Designing an antibody Fv against the UPF0435 protein BT9727_0383

The target was BT9727_0383 from Bacillus thuringiensis subsp. konkukian: MDLSVKSEENVEYMVEAIKEKLRMVNAGAMRAASFNEEMYEDLRDIYEHVMKRETFSISEMQAITEELGTLIKK

The starting Fv was: VH: EVQLVQSGAEVKKPGASVKVSCKASGYSLTRYWVHWVRQAPGQGLEWIGGIKPESGETVYRRKFQGRVTMTADTSTSTVYMELSSLRSEDTAVYYCARGPQVFQKFVWGQGTLVTVSS VL: DVQVTQSPSSLSASVGDRVTITCRSSQSLLNSDGVNTLSWYLHKPGKAPQLLIYEASLRDSGVPDRFSGSGSGTDFTLTISSLQPEDFATYYCMQSLSPPYTFGQGTKVEIK

A model of the two together, with the target as the first chain:
């Protein structure tokens, strides 16, 4: 997967990977189609960070969820 | 992408003031602290202070207290640092940097050279 | 205020050498989430500081894997496993636990 190439497929991959890693229960509102194309690099930055860490505190998960909401909410 | 673009180089005389701008794009200015760091010739990096643009809250390193003022204009996504009573020792490259939100890393502007000479 | 001190202040090395730089903090840099709030930067004259390592041990995207960070609490190490020509620069650690944020005094890595 070459995440340096902006695409809706890559957005969906990253969002689904984040959801799975963080065990997000009700994250249906986070869809690739709702993503702001101008925020691709910000989403990739969050994705790469999430994949580097094994565990997250409750406060960290809340911060990640909030930040994701600013990137994929219209 | 997240970018911080700073104003151009300045030449000032001792006793004057300088105001450096830092324009943010690719993120909401109000969500992040913006910090200012400088490096004088032959010296290390020195944190000057920071501002939370949403509230206008500032924290300054004690050494600069009374000479530095940081402000933000959220309508133009721009932060400013003004340093008054300039001395030759204030000659440096000044950087703005967006502070962390989700993880502990910073995003930096390109730098602004300020030269103070008589 | 939290102080950080680097060692050494300078060193001479050849391409291919293993380089180790240490950073010591006056107090623990672990935040309430258990994260070490220490980062390592590479800095060359005329350029913005380039982030190498954040949270003590995580490489920033695009940073070569010859750069690694380790340590926790008060004692931290940056290691360059095989120095390359582009690695001759000044390196800084920075604490971001609480303002005022502070940098180490820098370590200049020079060509031997």
């Amino acid at each position: 997967m070459d995440l340096s190439v902006k695409s809706e497929e890559n957005v969906e991959y990253m969002v689904e990977a984040i959801k799975e890693k963080l065990r997000m229960v009700n994250a249906g509102a986070m869809r690739a189609a709702s993503f702001n194309e101008e925020m691709y690099e910000d989403l990739r930055d969050i994705y790469e960070h999430v994949m580097k860490r094994e565990t997250f505190s409750i406060s960290e998960m809340q911060a990640i969820t909030e930040e994701l909401g600013t990137l994929i909410k219209k | 992408e997240v970018q911080l673009v700073q104003s151009g180089a300045e030449v000032k005389k001792p006793g004057a003031s300088v105001k450096v701008s830092c324009k943010a794009s690719g993120y909401s200015l109000t969500r992040y602290w913006v910090h200012w760091v400088r490096q004088a010739p032959g010296q290390g990096l020195e944190w000057i202070g920071g501002i939370k643009p949403e509230s206008g809250e500032t924290v300054y390193r004690r050494k600069f207290q009374g000479r530095v003022t940081m402000t933000a204009d959220t309508s133009t996504s721009t932060v400013y640092m003004e340093l008054s009573s300039l001395r030759s020792e204030d000659t440096a490259v000044y950087y703005c940097a967006r502070g962390p939100q989700v993880f502990q890393k910073f995003v930096w502007g390109q730098g602004t050279l300020v030269t103070v000479s008589s | 205020d939290v102080q950080v001190t680097q060692s050494p202040s300078s060193l001479s090395a050849s391409v291919g050498d293993r380089v180790t730089i240490t950073c010591r903090s006056s107090q623990s840099l672990l935040n309430s989430d258990g994260v070490n709030t220490l980062s390592w930067y590479l800095h060359k004259p005329g350029k913005a500081p380039q982030l190498l390592i954040y949270e003590a041990s995580l490489r920033d995207s695009g940073v070569p894997d010859r750069f690694s960070g380790s340590g926790s609490g008060t004692d931290f190490t940056l290691t360059i496993s095989s120095l390359q020509p582009e690695d001759f620069a000044t390196y800084y650690c920075m604490q971001s636990l609480s303002p005022p944020y502070t940098f180490g005094q820098g370590t200049k890595v020079e060509i031997k």

Binder residues carry H: (heavy chain) or L: (light chain), numbered sequentially along each chain, while target residues have no prefix. All structures and binding changes were computed, not measured.

The site was mostly helical and acidic. From CDR-H3, H:V102 rested on A63 and I64, H:F103 lay against D45, I46 and H49, and H:K105 formed a salt bridge with D45. CDR-L2 covered a basic patch, K52 and R53. Each trial modified the incumbent, the best design so far.

In trial 1, with L:R59→D in place, the binder was predicted to match the incumbent. This CDR-L2 residue hydrogen-bonded to K52 through its backbone before and after, which probably explains why charge reversal was tolerated. The mutation was not kept.

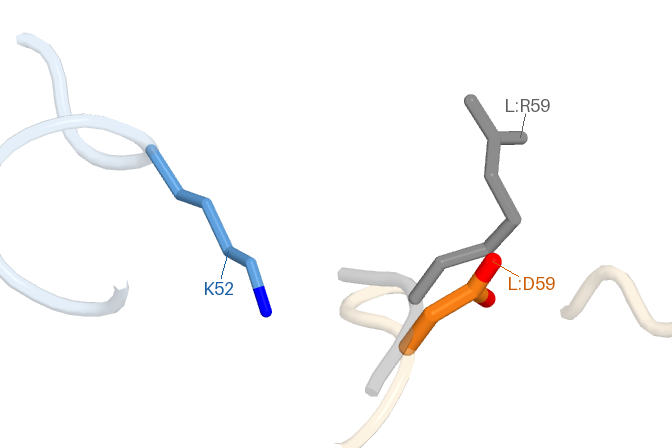
L:R59→D beside K52, with the old side chain gray, the new one orange and target residues blue. Here and below, any dashes link polar atoms that lie close in one sampled model; a bond that most other predictions lack is treated as absent in the text.

Trial 2 set H:G26→V/H:F103→N against the incumbent: the variant was predicted to bind more weakly and was dropped. H:G26 in CDR-H1 had only grazed M39 and D42, whereas H:F103 had covered D45, I46 and H49. Losing that aromatic surface is a plausible cause, but the variant could not be placed reliably and neither mutation was isolated.

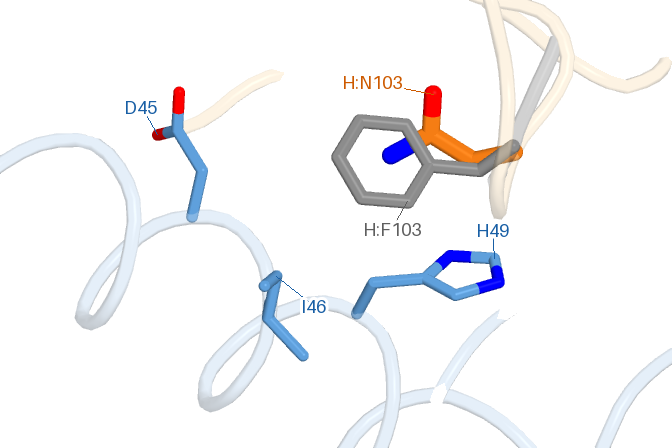
H:F103→N with D45, I46 and H49.

In trial 3, H:E57→K/H:V102→T/L:R59→D appeared to have little effect on modelled binding. Threonine preserved valine's packing on A63 and I64 and added hydrogen bonds to E67. Position H:57 in CDR-H2 made no lasting contact, and L:D59 retained the backbone bond. Other contacts came and went, and the incumbent stayed.

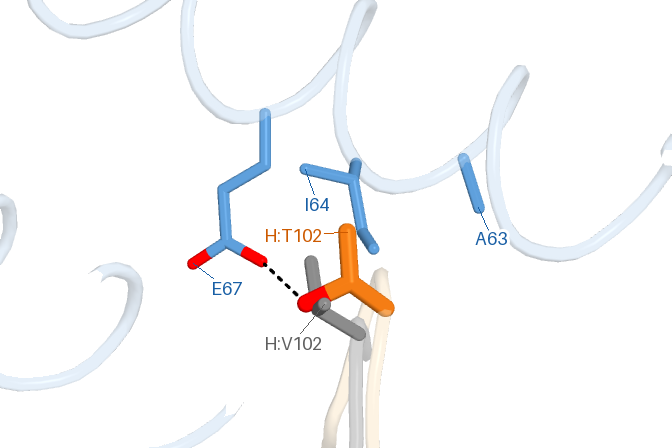
H:V102→T with A63, I64 and E67.

In trial 4, the binder was changed by L:L58→W. What followed was a large predicted impairment, so leucine stayed. It had lain against K52 and R53, where tryptophan may have been too bulky, although no dependable pose emerged to confirm this.

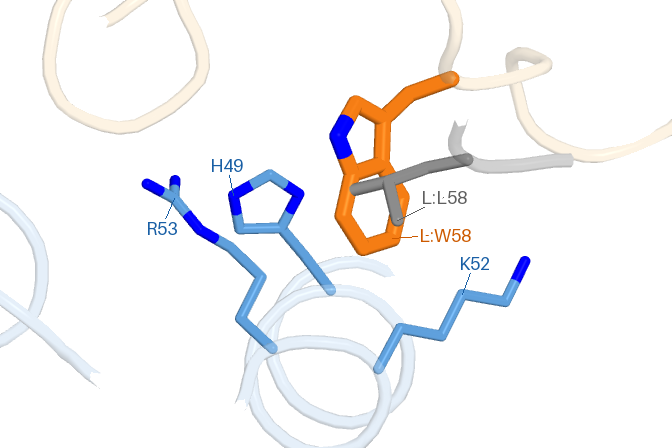
L:L58→W with H49, K52 and R53.

Introduced in trial 5, L:R59→Q/L:D60→Y was a neutral change for computed binding. Glutamine kept the backbone bond to K52, while tyrosine replaced a negative charge near D45 with packing and a hydrogen bond. This seemingly better chemistry brought no clear benefit, and neither mutation was retained.

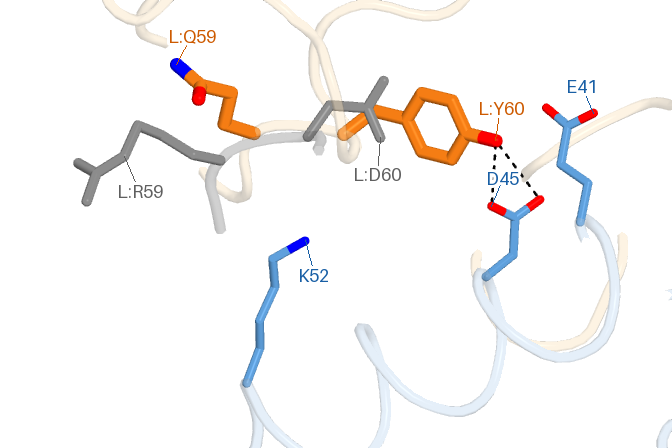
L:R59→Q/L:D60→Y with E41, D45 and K52.

With H:V102→F/L:L58→I in place in trial 6, the binder was predicted to fall far below the incumbent and was discarded. Valine had fitted against A63 and I64, and leucine against K52 and R53. The larger ring or the altered branching might have spoiled this packing, but the new pose was too uncertain to say.

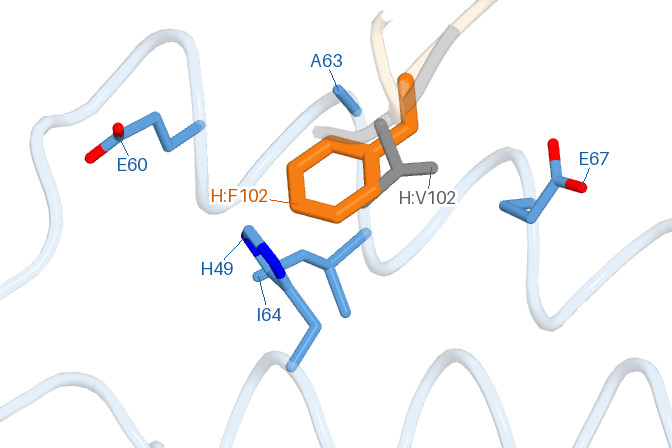
H:V102→F with H49, E60, A63, I64 and E67.

Trial 7 compared H:V102→T/H:K105→R with the incumbent: the variant was predicted to bind tighter and replaced it. Threonine, similar to valine in size, still touched A63 and offered a hydroxyl to E67, while arginine maintained the salt bridge to D45. Elsewhere, hydrogen bonds formed from H:Y27 to D45 and from L:S61 to K52, and L:D60 no longer sat close to D45. Neither mutation could be credited alone.

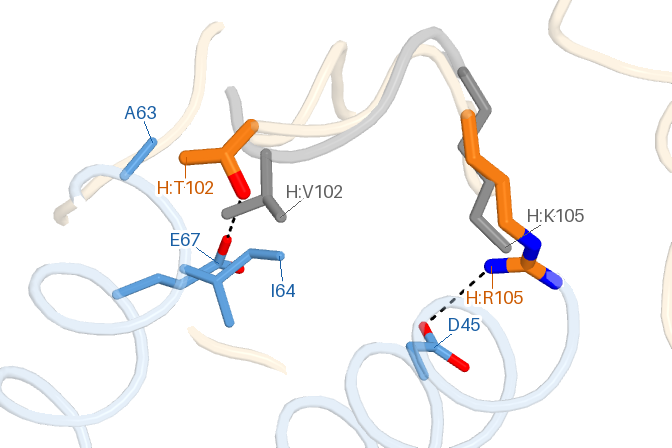
H:V102→T/H:K105→R with D45, A63, I64 and E67.

In trial 8, L:R59→D appeared to leave the new incumbent's predicted binding unchanged and was not kept. The backbone bond to K52 persisted. Among other shifts, H:R105 gained a salt bridge to E48 while H:Y32 lost its hold on E67, so gains and losses may have cancelled.

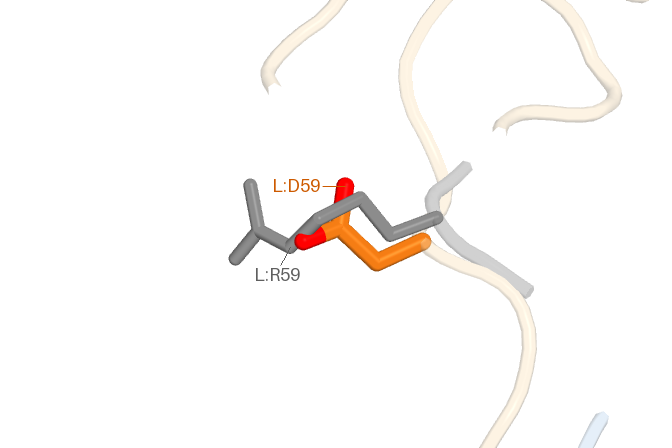
L:R59→D, with no target residue near enough to draw.

Trial 9 changed the binder by H:Q104→K/L:T37→V/L:R59→D. Predicted binding was enhanced, and all three were carried forward. Neither H:104 in CDR-H3 nor L:37 in CDR-L1 touched the target consistently before or after, and L:D59 now only brushed K52. H:Y32 gained packing on D42, but the contacts did not clearly explain the improvement.

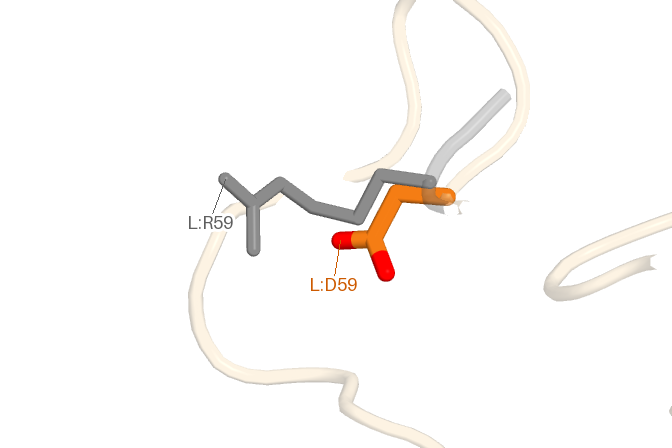
L:R59→D, with no target residue within drawing range.

Introduced in trial 10, L:E55→Y was a severe setback for predicted binding and was rejected. The CDR-L2 glutamate had formed a salt bridge with R53, which a neutral ring cannot do. That loss was the likely cause, though the variant's pose was unresolved.

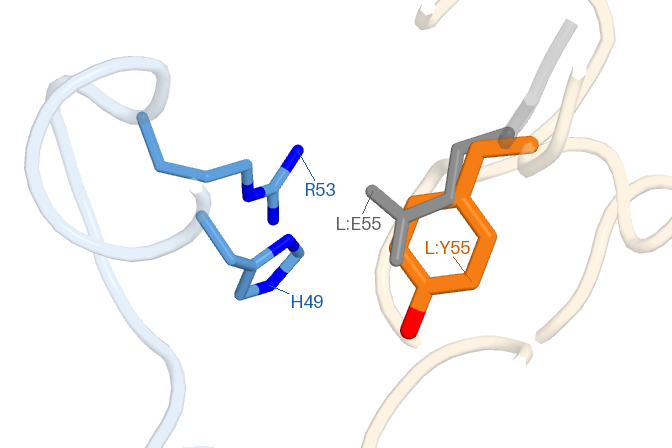
L:E55→Y with H49 and R53.

With H:G26→I/H:Q101→N/L:Y54→T in place in trial 11, the binder was predicted to underperform the incumbent badly and was set aside. H:G26 had skimmed E38 and H:Q101 had skimmed E67, but framework residue L:Y54 had hydrogen-bonded to H49 and leaned on H49 and K52. Threonine probably lacked that reach, and replacing glycine may have strained CDR-H1. No trustworthy pose separated these possibilities.

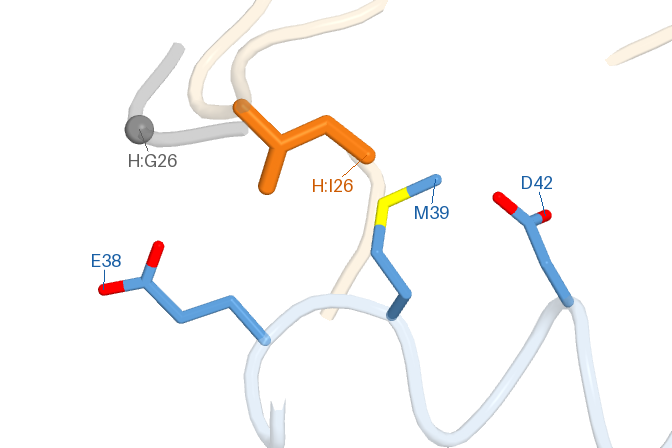
H:G26→I with E38, M39 and D42, the old binder overlaid on the new pose.

Trial 12 set H:P100→I/H:Q101→A against the incumbent: the variant was predicted to bind far more weakly and was dropped. Both original residues had touched E67 only lightly, and the variant had no reliable placement. Because proline restricts the backbone, a change in CDR-H3 shape is one possible explanation.

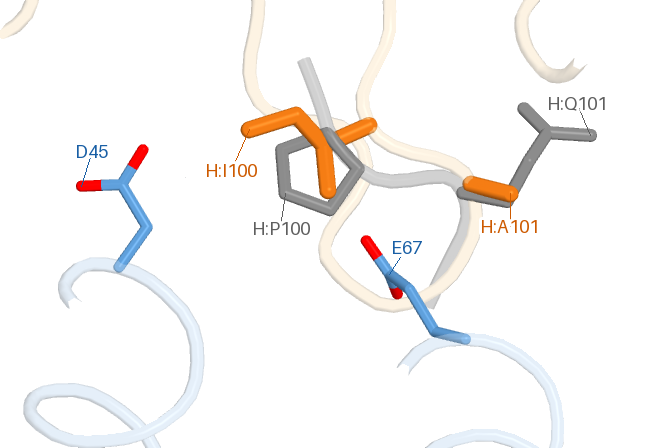
H:P100→I/H:Q101→A with D45 and E67.

In trial 13, H:S28→T/H:E57→K appeared to impair modelled binding greatly and was not adopted. H:S28 in CDR-H1 had rested on M39, while H:E57 had no regular partner. With the new pose uncertain, the loss could not be pinned on the M39 contact.

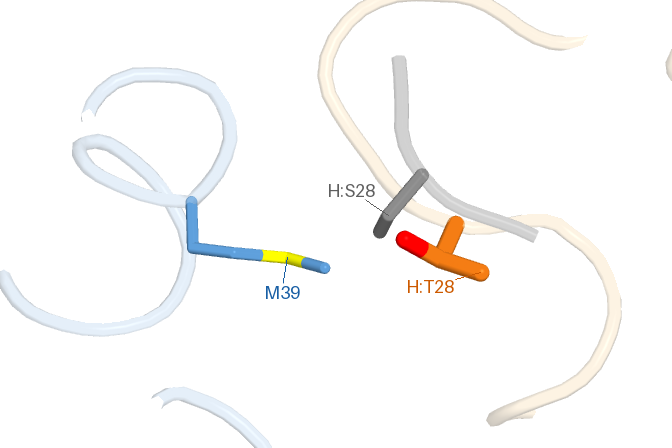
H:S28→T with M39, the old binder overlaid on the new pose.

In trial 14, the binder was changed by H:Y32→H, with no net effect on predicted binding. The smaller CDR-H1 ring gave up packing on D42 but still touched and hydrogen-bonded to E67, suggesting that either polar ring could serve. Tyrosine stayed.

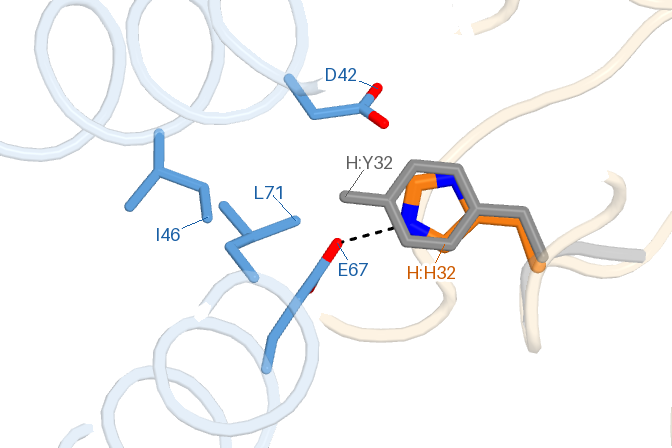
H:Y32→H with D42, I46, E67 and L71.

Introduced alone in trial 15, H:E57→K was a major setback for computed binding and was rejected. The glutamate had no stable target contact and the variant no dependable pose, so contacts offered no explanation. This mutation could have accounted for the loss in trial 13, yet it was tolerated in trial 3, so its effect may depend on the surrounding sequence.

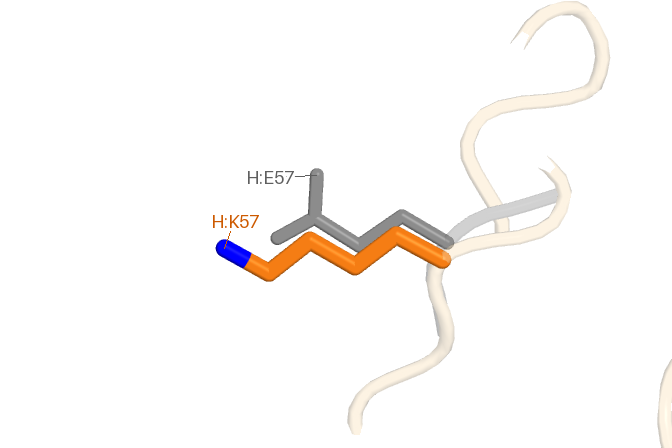
H:E57→K, the old binder overlaid on the new pose, with no target residue near enough to draw.

With H:G99→S in place in trial 16, the binder was predicted to outbind the incumbent and succeeded it. Neither residue engaged the target steadily, but H:T102 gained packing on I64 and E67, and H:Y32 traded packing on E67 for a hydrogen bond to D42. Serine, being less flexible than glycine, may have steadied CDR-H3.

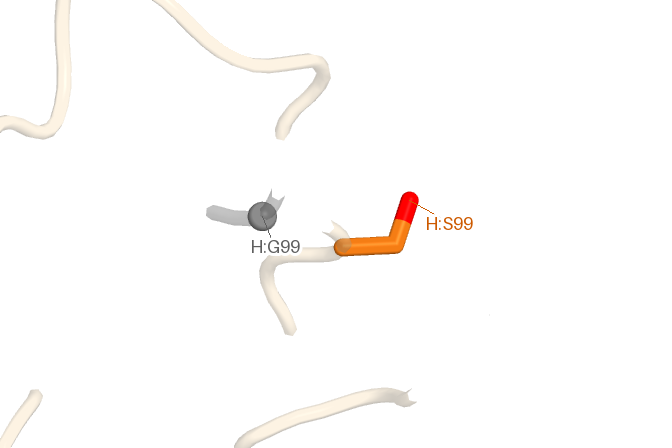
H:G99→S, with no target residue close enough to show.

The best design overall was: VH: EVQLVQSGAEVKKPGASVKVSCKASGYSLTRYWVHWVRQAPGQGLEWIGGIKPESGETVYRRKFQGRVTMTADTSTSTVYMELSSLRSEDTAVYYCARSPQTFKRFVWGQGTLVTVSS VL: DVQVTQSPSSLSASVGDRVTITCRSSQSLLNSDGVNVLSWYLHKPGKAPQLLIYEASLDDSGVPDRFSGSGSGTDFTLTISSLQPEDFATYYCMQSLSPPYTFGQGTKVEIK

It carried H:G99→S/H:V102→T/H:Q104→K/H:K105→R/L:T37→V/L:R59→D and was predicted to bind far better than the starting Fv, with moderate confidence in the modelled interface.

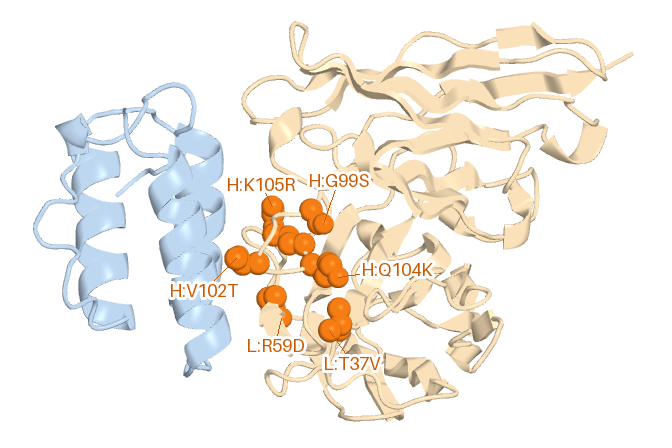
The whole final complex, with the target pale blue, the binder pale orange and side chains that differ from the start as orange spheres.

On the target's acidic surface, the predictions favored positive charges and hydrogen-bond donors: H:R98 at D42, H:R105 at D45, and a polar ring at H:32 reaching E67. Between these they favored a compact threonine at H:102 against A63, I64 and E67, and aromatic H:F103 over I46 and H49. Around the basic patch they favored acidic L:E55 at R53, leucine at L:58 and aromatic L:Y54 on H49 and K52. Serine at H:99 seemed to help indirectly, while L:59 and L:60 tolerated change.

The predictions argued against tryptophan at L:58, tyrosine at L:55 and, in the later design, lysine at H:57. On evidence from combined mutations only, they also disfavored branched residues at H:26, a large ring at H:102, and the loss of H:P100, H:F103 or L:Y54.